The target was a helix-turn-helix transcriptional regulator from Demequina.

Target sequence: MPPRRTRPRDLGSDWPDRVVDDPAGEVARRIAVALRTATAGLSLRQVAEATGVNYTTVRDVLLGNTFGDSITISRLEIGLGVALWPADFTAAAARRRGVADDAEAP

Starting nanobody, numbered sequentially along the chain: QLQLVESGGGLVQAGGSLRLSCTASGSSYYMGWFRQGPGKEREFVAVINVRSGDTYYVDSVKGRFTISRDNAKNTLYLQMNSLKSEDTAVYYCAAKRDYDDFDWDYWGKGTRVTVSS

Folding the sequences together gives this model.
């Protein structure tokens, strides 16, 4: 039996309140927090109806039980009319990795 | 038991402003405003994540209403500007204690807002 895929919540602790050191886990945490606030006035069923994303998938993204794939994230963003992807975070994380790997950058 | 008490409702002319307040007896993760107009179902207006300060609004109030919170007073506000007759409703303060509470379990008794033309 293949091992279960690591969940975003397992890359850190106290989901979603504590920053996750792993950048992919932190991306998932930021998506979950943004999604949770944007959907706070809706039931999970209403979110599923507005986005076309199964309510179990919506719940699992929120709880950090799964990484949302690009199809899921785009449907959530389009259906809710909100930005969920943390672009500023990923750009900053990419710059830090570049700076750390390439201290004497050209 | 988390208790929520609203105030600040009243009669206002279209185009006018009101500020609603809601004092909470304890901590929560999310606080929000809902409203119920005459003959309508209760509808979401705005929410604030108490921890991050992030907010979200229903489209019909974006740019006109501002949700905010005074952490020292444990008080939630709704600043309502450019009021329209369709904003006439009973406004309810609501709260969720924890991140994974997907239902709004704590409600105030409401405060009435009437917008006259």
């Amino acid at each position: 039996m293949p091992p279960r895929r690591t969940r975003p919540r397992d890359l850190g602790s106290d989901w979603p309140d504590r920053v996750v050191d792993d950048p992919a886990g932190e991306v998932a945490r930021r998506i979950a927090v943004a999604l949770r606030t944007a959907t706070a006035g809706l039931s999970l069923r209403q979110v599923a109806e507005a986005t076309g994303v199964n309510y179990t998938t919506v719940r699992d993204v929120l709880l950090g039980n799964t990484f949302g794939d690009s199809i899921t994230i785009s449907r959530l963003e389009i259906g809710l009319g909100v930005a969920l992807w943390p672009a500023d975070f990923t750009a900053a994380a990419a710059r830090r990795r570049g700076v750390a790997d390439d201290a004497e950058a050209p | 038991q988390l208790q929520l008490v609203e105030s600040g409702g009243g009669l206002v002319q279209a185009g006018g402003s009101l500020r609603l307040s809601c004092t909470a007896s304890g901590s929560s993760y999310y606080m929000g405003w809902f409203r119920q107009g005459p003959g309508k179902e209760r509808e979401f207006v705005a929410v604030i994540n108490v921890r991050s300060g992030d907010t979200y609004y229903v489209d019909s109030v974006k740019g006109r209403f501002t949700i905010s919170r005074d952490n020292a007073k444990n008080t939630l506000y709704l600043q309502m500007n450019s009021l329209k007759s369709e904003d006439t409703a009973v406004y309810y303060c609501a709260a969720k204690r924890d991140y994974d509470d997907f239902d709004w379990d704590y409600w105030g008794k409401g405060t009435r807002v009437t917008v006259s033309s």

All structures and binding effects described here were computed rather than measured, and they may be mistaken.

## Trial 1: Y30→H

The binder mutation Y30→H made predicted binding weaker. Tyrosine had rested against target R36 and T37, and the smaller histidine may have covered them less well, but the variant could not be placed reliably. The starting sequence remained the working design.

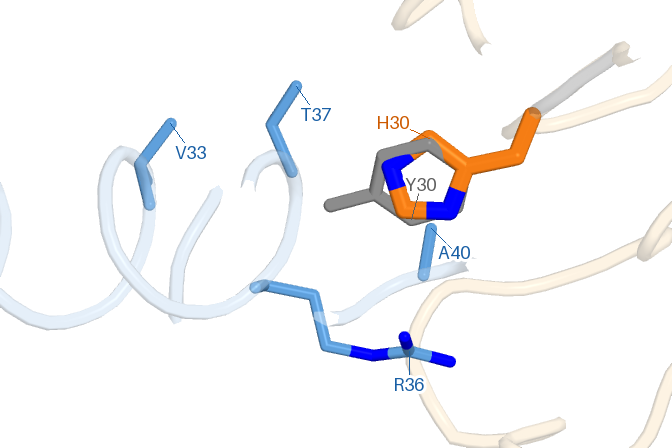
Y30→H overlaid on the earlier pose near target R36 and T37, with the old side chain gray, the new one orange and target residues blue. Each close-up shows one of several predicted models, with close polar atoms joined by dashes; the text counts only contacts that most of the models share.

## Trial 2: R51→Y, K96→I, Y99→L

With R51→Y, K96→I and Y99→L together, computed binding went down sharply. Binder R51 had formed a salt bridge with target D17, K96 had hydrogen-bonded to the target A40 backbone, and Y99 had lain against target P16, R36 and L62. The replacements removed charges and an aromatic ring at these sites, but no dependable complex emerged, and no single mutation could be blamed.

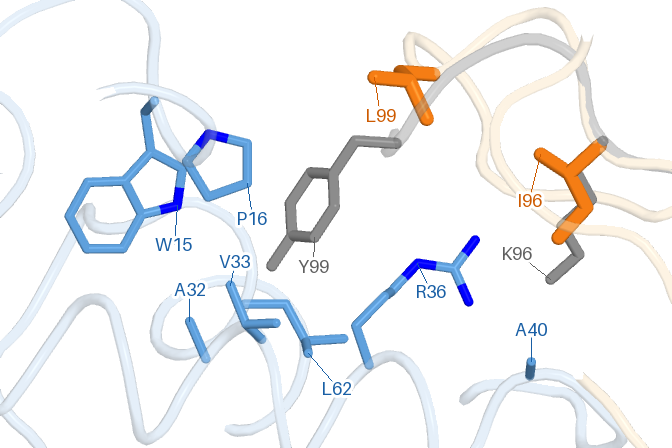
Y99→L and K96→I overlaid on the earlier pose near target P16, R36, A40 and L62.

## Trial 3: K96→W

K96→W was predicted to be very harmful. It removed a positive charge from beside target R36, but also the amine that could bond to the A40 backbone. The new contacts were uncertain; tryptophan may simply have been too bulky.

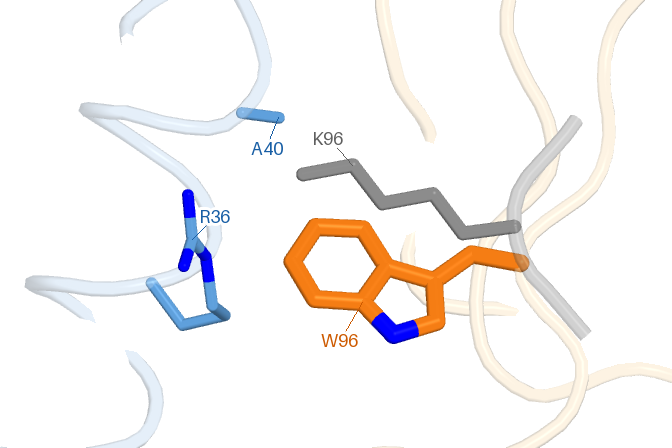
K96→W beside target R36 and A40.

## Trial 4: N49→G

N49→G left computed binding about the same. Asparagine had only grazed target V33 and T37, and glycine made no consistent contact, so there was apparently little to lose. The mutation was not kept.

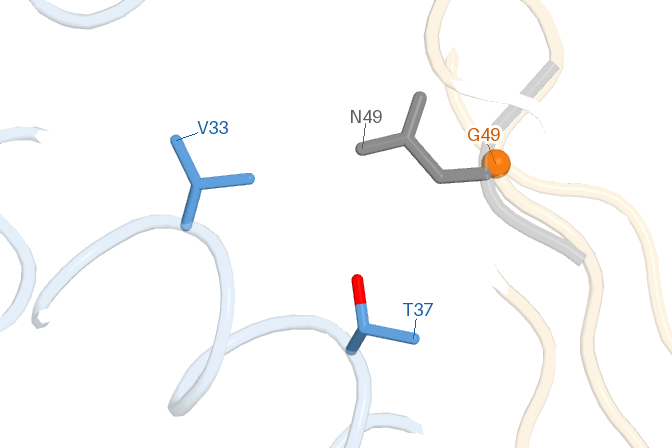
N49→G beside target V33 and T37.

## Trial 5: Y29→N, Y56→R, Y99→A

Combining Y29→N, Y56→R and Y99→A gave much weaker predicted binding. Binder Y29 had bonded to target D17, Y56 had covered target T37, A38 and V82, and Y99 had reached target P16, R36 and L62. Losing so much aromatic surface was a plausible cause, although the variant had no trustworthy placement.

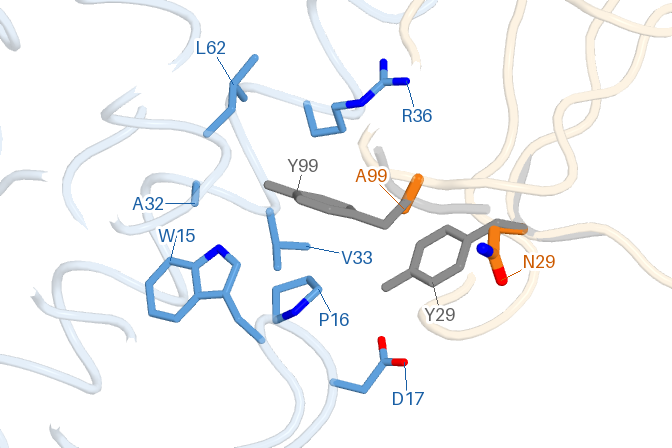
Y99→A and Y29→N overlaid on the earlier pose near target P16, D17, R36 and L62.

## Trial 6: Y99→I

Y99→I was predicted to be harmless, but was not adopted. Isoleucine still touched target P16, and its backbone still bonded to R36, while tyrosine's hydrogen bonds to the target A32 and L62 backbones disappeared. Binder Y30 and D101 also lost interactions with target R36. New contacts, from binder F44 to target A40 and binder D100 to target L63, may have compensated.

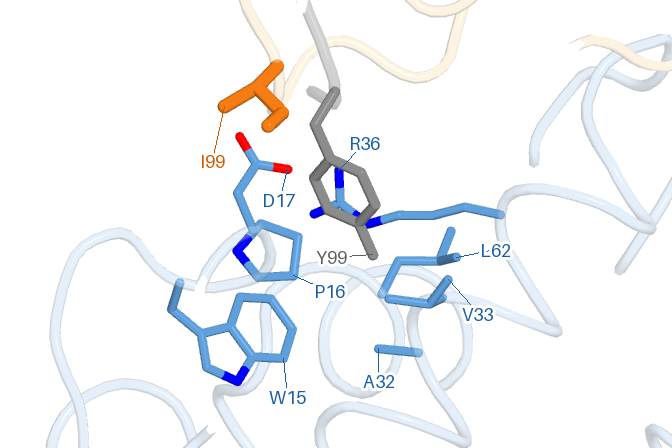
Y99→I among target P16, A32, R36 and L62.

## Trial 7: Y30→H, R51→N, Y99→F

After Y30→H, R51→N and Y99→F, computed binding went down. Asparagine could not reproduce the salt bridge to target D17, and phenylalanine lacked the hydroxyl for bonding to the target A32 and L62 backbones. Y30→H had also been unfavorable alone. The complex was too uncertain to show which loss mattered.

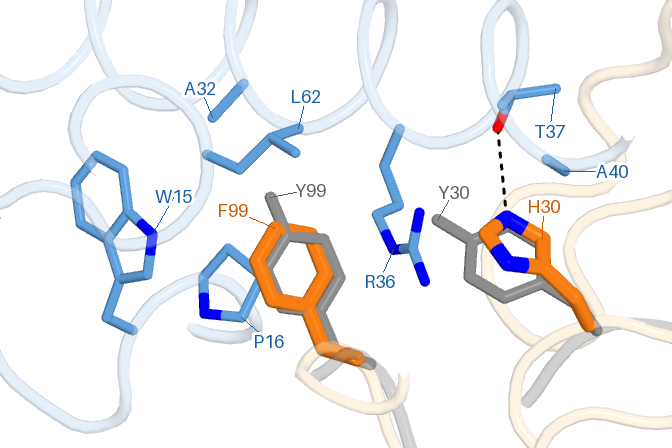
Y99→F and Y30→H near target P16, R36, T37 and L62.

## Trial 8: D101→W

D101→W weakened predicted binding greatly. Aspartate had bonded to target R36 through its backbone, which tryptophan could also offer, so that contact did not explain the result. No reliable arrangement was found; the large ring may have crowded the interface or reshaped the binder's loop.

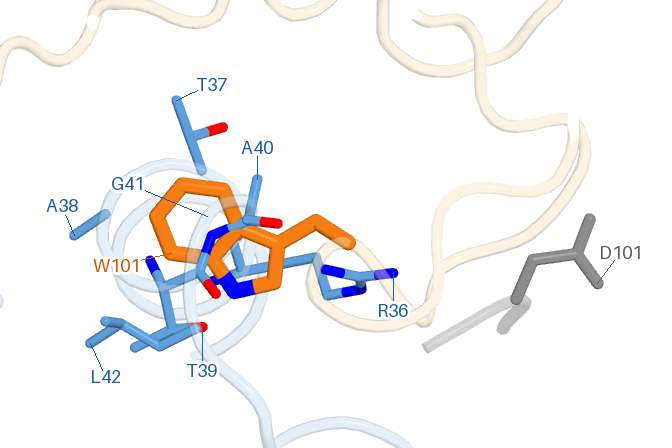
D101→W overlaid on the earlier pose beside target R36 through L42.

## Trial 9: Y99→N

With Y99→N, predicted binding was essentially unchanged. Asparagine gave up the ring's packing but kept the backbone bond to target R36 and gained a hydrogen bond to the target W15 backbone. Binder R51 added a salt bridge to target D14. Polar gains may have balanced the losses, and the working design was still the starting sequence.

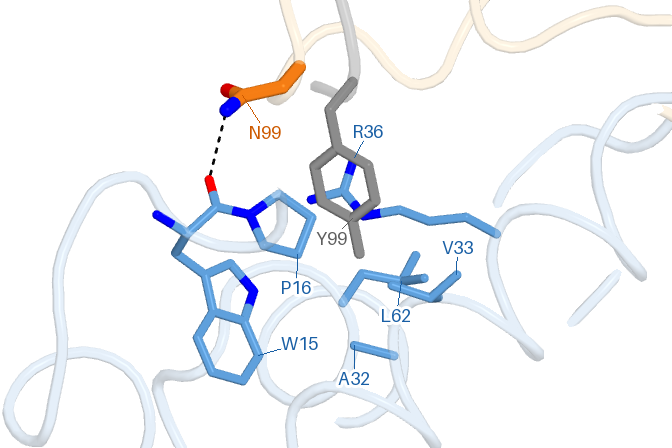
Y99→N among target W15, P16, R36 and L62.

## Trial 10: Y30→H, Y99→F, D100→Y

When Y30→H, Y99→F and D100→Y were combined, computed binding went up, and all three entered the working design. Binder H30 hydrogen-bonded to target T37, while F99 nestled among target P16, A32, R36 and L62. Binder D100 had scarcely reached target L63, whereas Y100 lay against P16 and L63 and bonded to the W15 backbone. Elsewhere, binder N49 and Y56 gained hydrogen bonds to target T37 and the L80 backbone, respectively, and Y29 lost its bond to target D17.

A ring plausibly suited the nonpolar proline and leucine better than a carboxylate did, but this trial alone could not assign the credit.

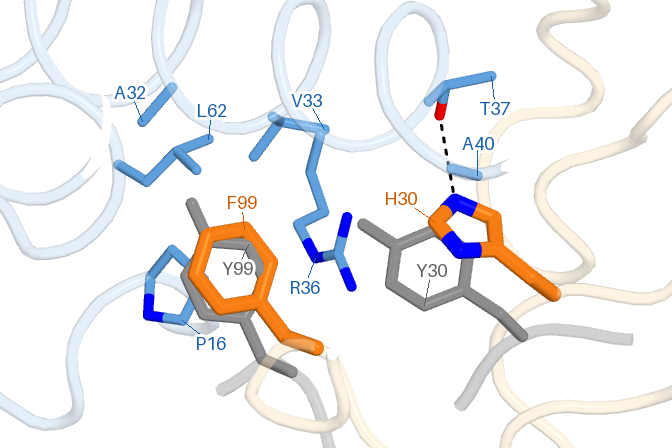
Y99→F and Y30→H near target P16, A32, R36, T37 and L62.

## Trial 11: F102→Q

F102→Q was predicted to be helpful and was carried forward. Phenylalanine had pressed against target R36, L44 and L62, whereas glutamine only brushed R36 and L44, so packing did not explain the gain. Binder K96, however, no longer sat close to target R36, which may have eased repulsion between their positive charges.

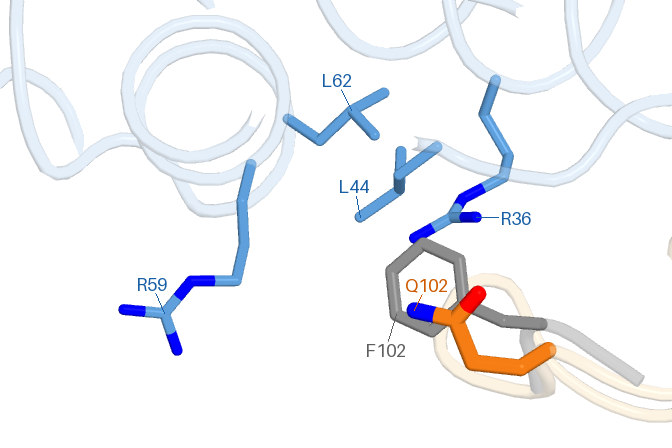
F102→Q near target R36, L44, R59 and L62.

## Trial 12: Y56→I, Y100→N, Q102→Y

Y56→I, Y100→N and Q102→Y together made predicted binding far weaker. The tyrosines at binder positions 56 and 100 had combined packing with hydrogen bonds to the backbones of target L80 and W15, respectively. Removing them may have been costly, as may restoring a ring at 102. The variant's contacts could not be established.

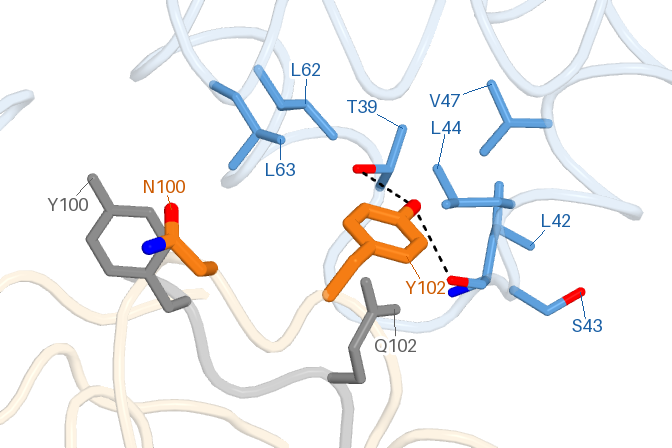
Q102→Y and Y100→N near target L44, L62 and L63.

## Trial 13: K96→Q

K96→Q gave stronger predicted binding and joined the working design. Lysine's hydrogen bond to the target A40 backbone was lost, and glutamine made only glancing contact with R36 and A40. A neutral, modestly sized residue may have suited the neighborhood of target R36 better than lysine or the earlier tryptophan. The close approach of charges had already gone in trial 11, however, so the contacts gave no clear explanation.

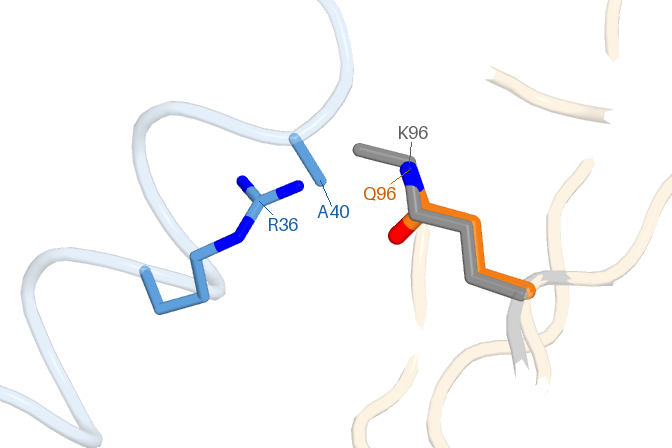
K96→Q beside target R36 and A40.

## Trial 14: F99→L

F99→L sent computed binding down steeply. Leucine retained the contacts with target P16 and R36 but lost those with A32 and L62, suggesting that the ring spanned this patch better. Because isoleucine and asparagine had been tolerated in the starting sequence, any need for a ring probably depended on the surrounding binder residues.

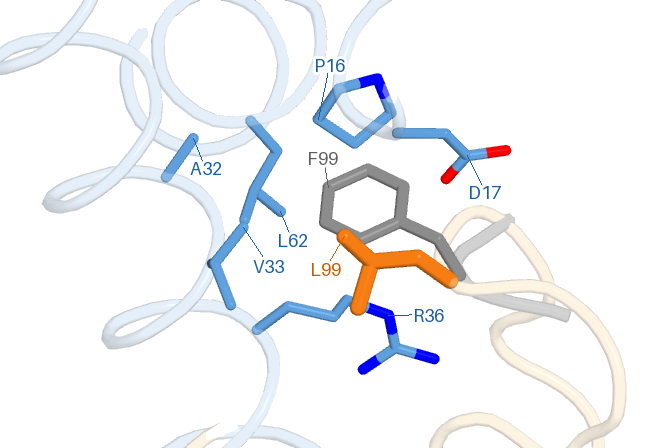
F99→L among target P16, A32, R36 and L62.

## Trial 15: Y100→D

The reversion Y100→D was predicted to be harmful. Aspartate lost the bond to the target W15 backbone and the packing against P16, keeping only a faint contact with L63. By isolating one mutation from trial 10, this comparison supported a contribution from Y100 itself, which stayed in the working design.

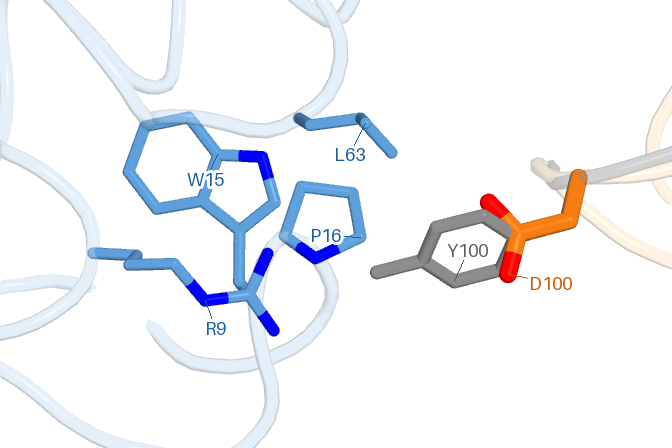
Y100→D near target R9, W15, P16 and L63.

## Trial 16: D54→I

With D54→I, predicted binding was much weaker, and the mutation was discarded. Isoleucine fitted against target A34 and T37, which aspartate had hardly touched, so the contacts did not account for the loss. Aspartate may have supported the binder's loop shape or suited a solvent-exposed position.

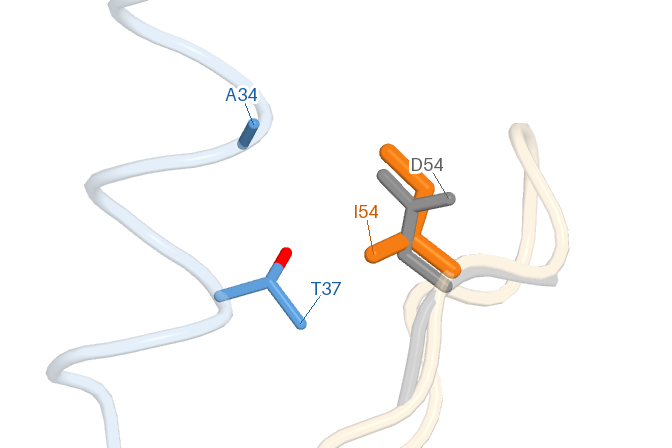
D54→I beside target A34 and T37.

## The resulting design

The best design carried Y30→H, K96→Q, Y99→F, D100→Y and F102→Q. Its predicted binding was far stronger than that of the starting nanobody, and its interface was modelled with confidence.

Final sequence: QLQLVESGGGLVQAGGSLRLSCTASGSSYHMGWFRQGPGKEREFVAVINVRSGDTYYVDSVKGRFTISRDNAKNTLYLQMNSLKSEDTAVYYCAAQRDFYDQDWDYWGKGTRVTVSS

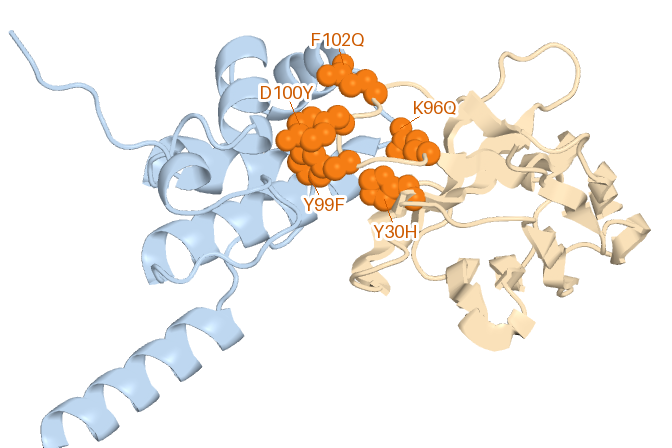
The whole final complex, with the target pale blue, the binder pale orange and side chains that differ from the start as orange spheres.

For this target, the predictions favored adjacent aromatic residues on the binder: phenylalanine at 99 against target P16, A32, R36 and L62, and tyrosine at 100 covering target P16 and L63 while bonding to the W15 backbone. Target R36 was held by the binder's backbone at 99 and 101. Nearby, neutral glutamine was preferred to lysine at 96 and to phenylalanine at 102.

The rest of the modelled interface paired binder H30 and N49 with target T37 through hydrogen bonds, and positively charged R51 with target D17. The binder's Y56 and W104 combined aromatic packing with bonds to the target L80 and A40 backbones, while its nonpolar F44 and V47 lay along target T37, A40 and G41. These preferences were less certain: histidine at 30 was unfavorable alone, N49 was dispensable early on, 51 and 56 changed only in combinations, and the others were never varied.

The predictions argued against tryptophan at binder positions 96 or 101, isoleucine at 54 and, once the aromatic pair was present, leucine at 99 or aspartate at 100. They favored rings on the patch around target P16 and modest polar side chains at 54, 96, 101 and 102, even where that meant less contact.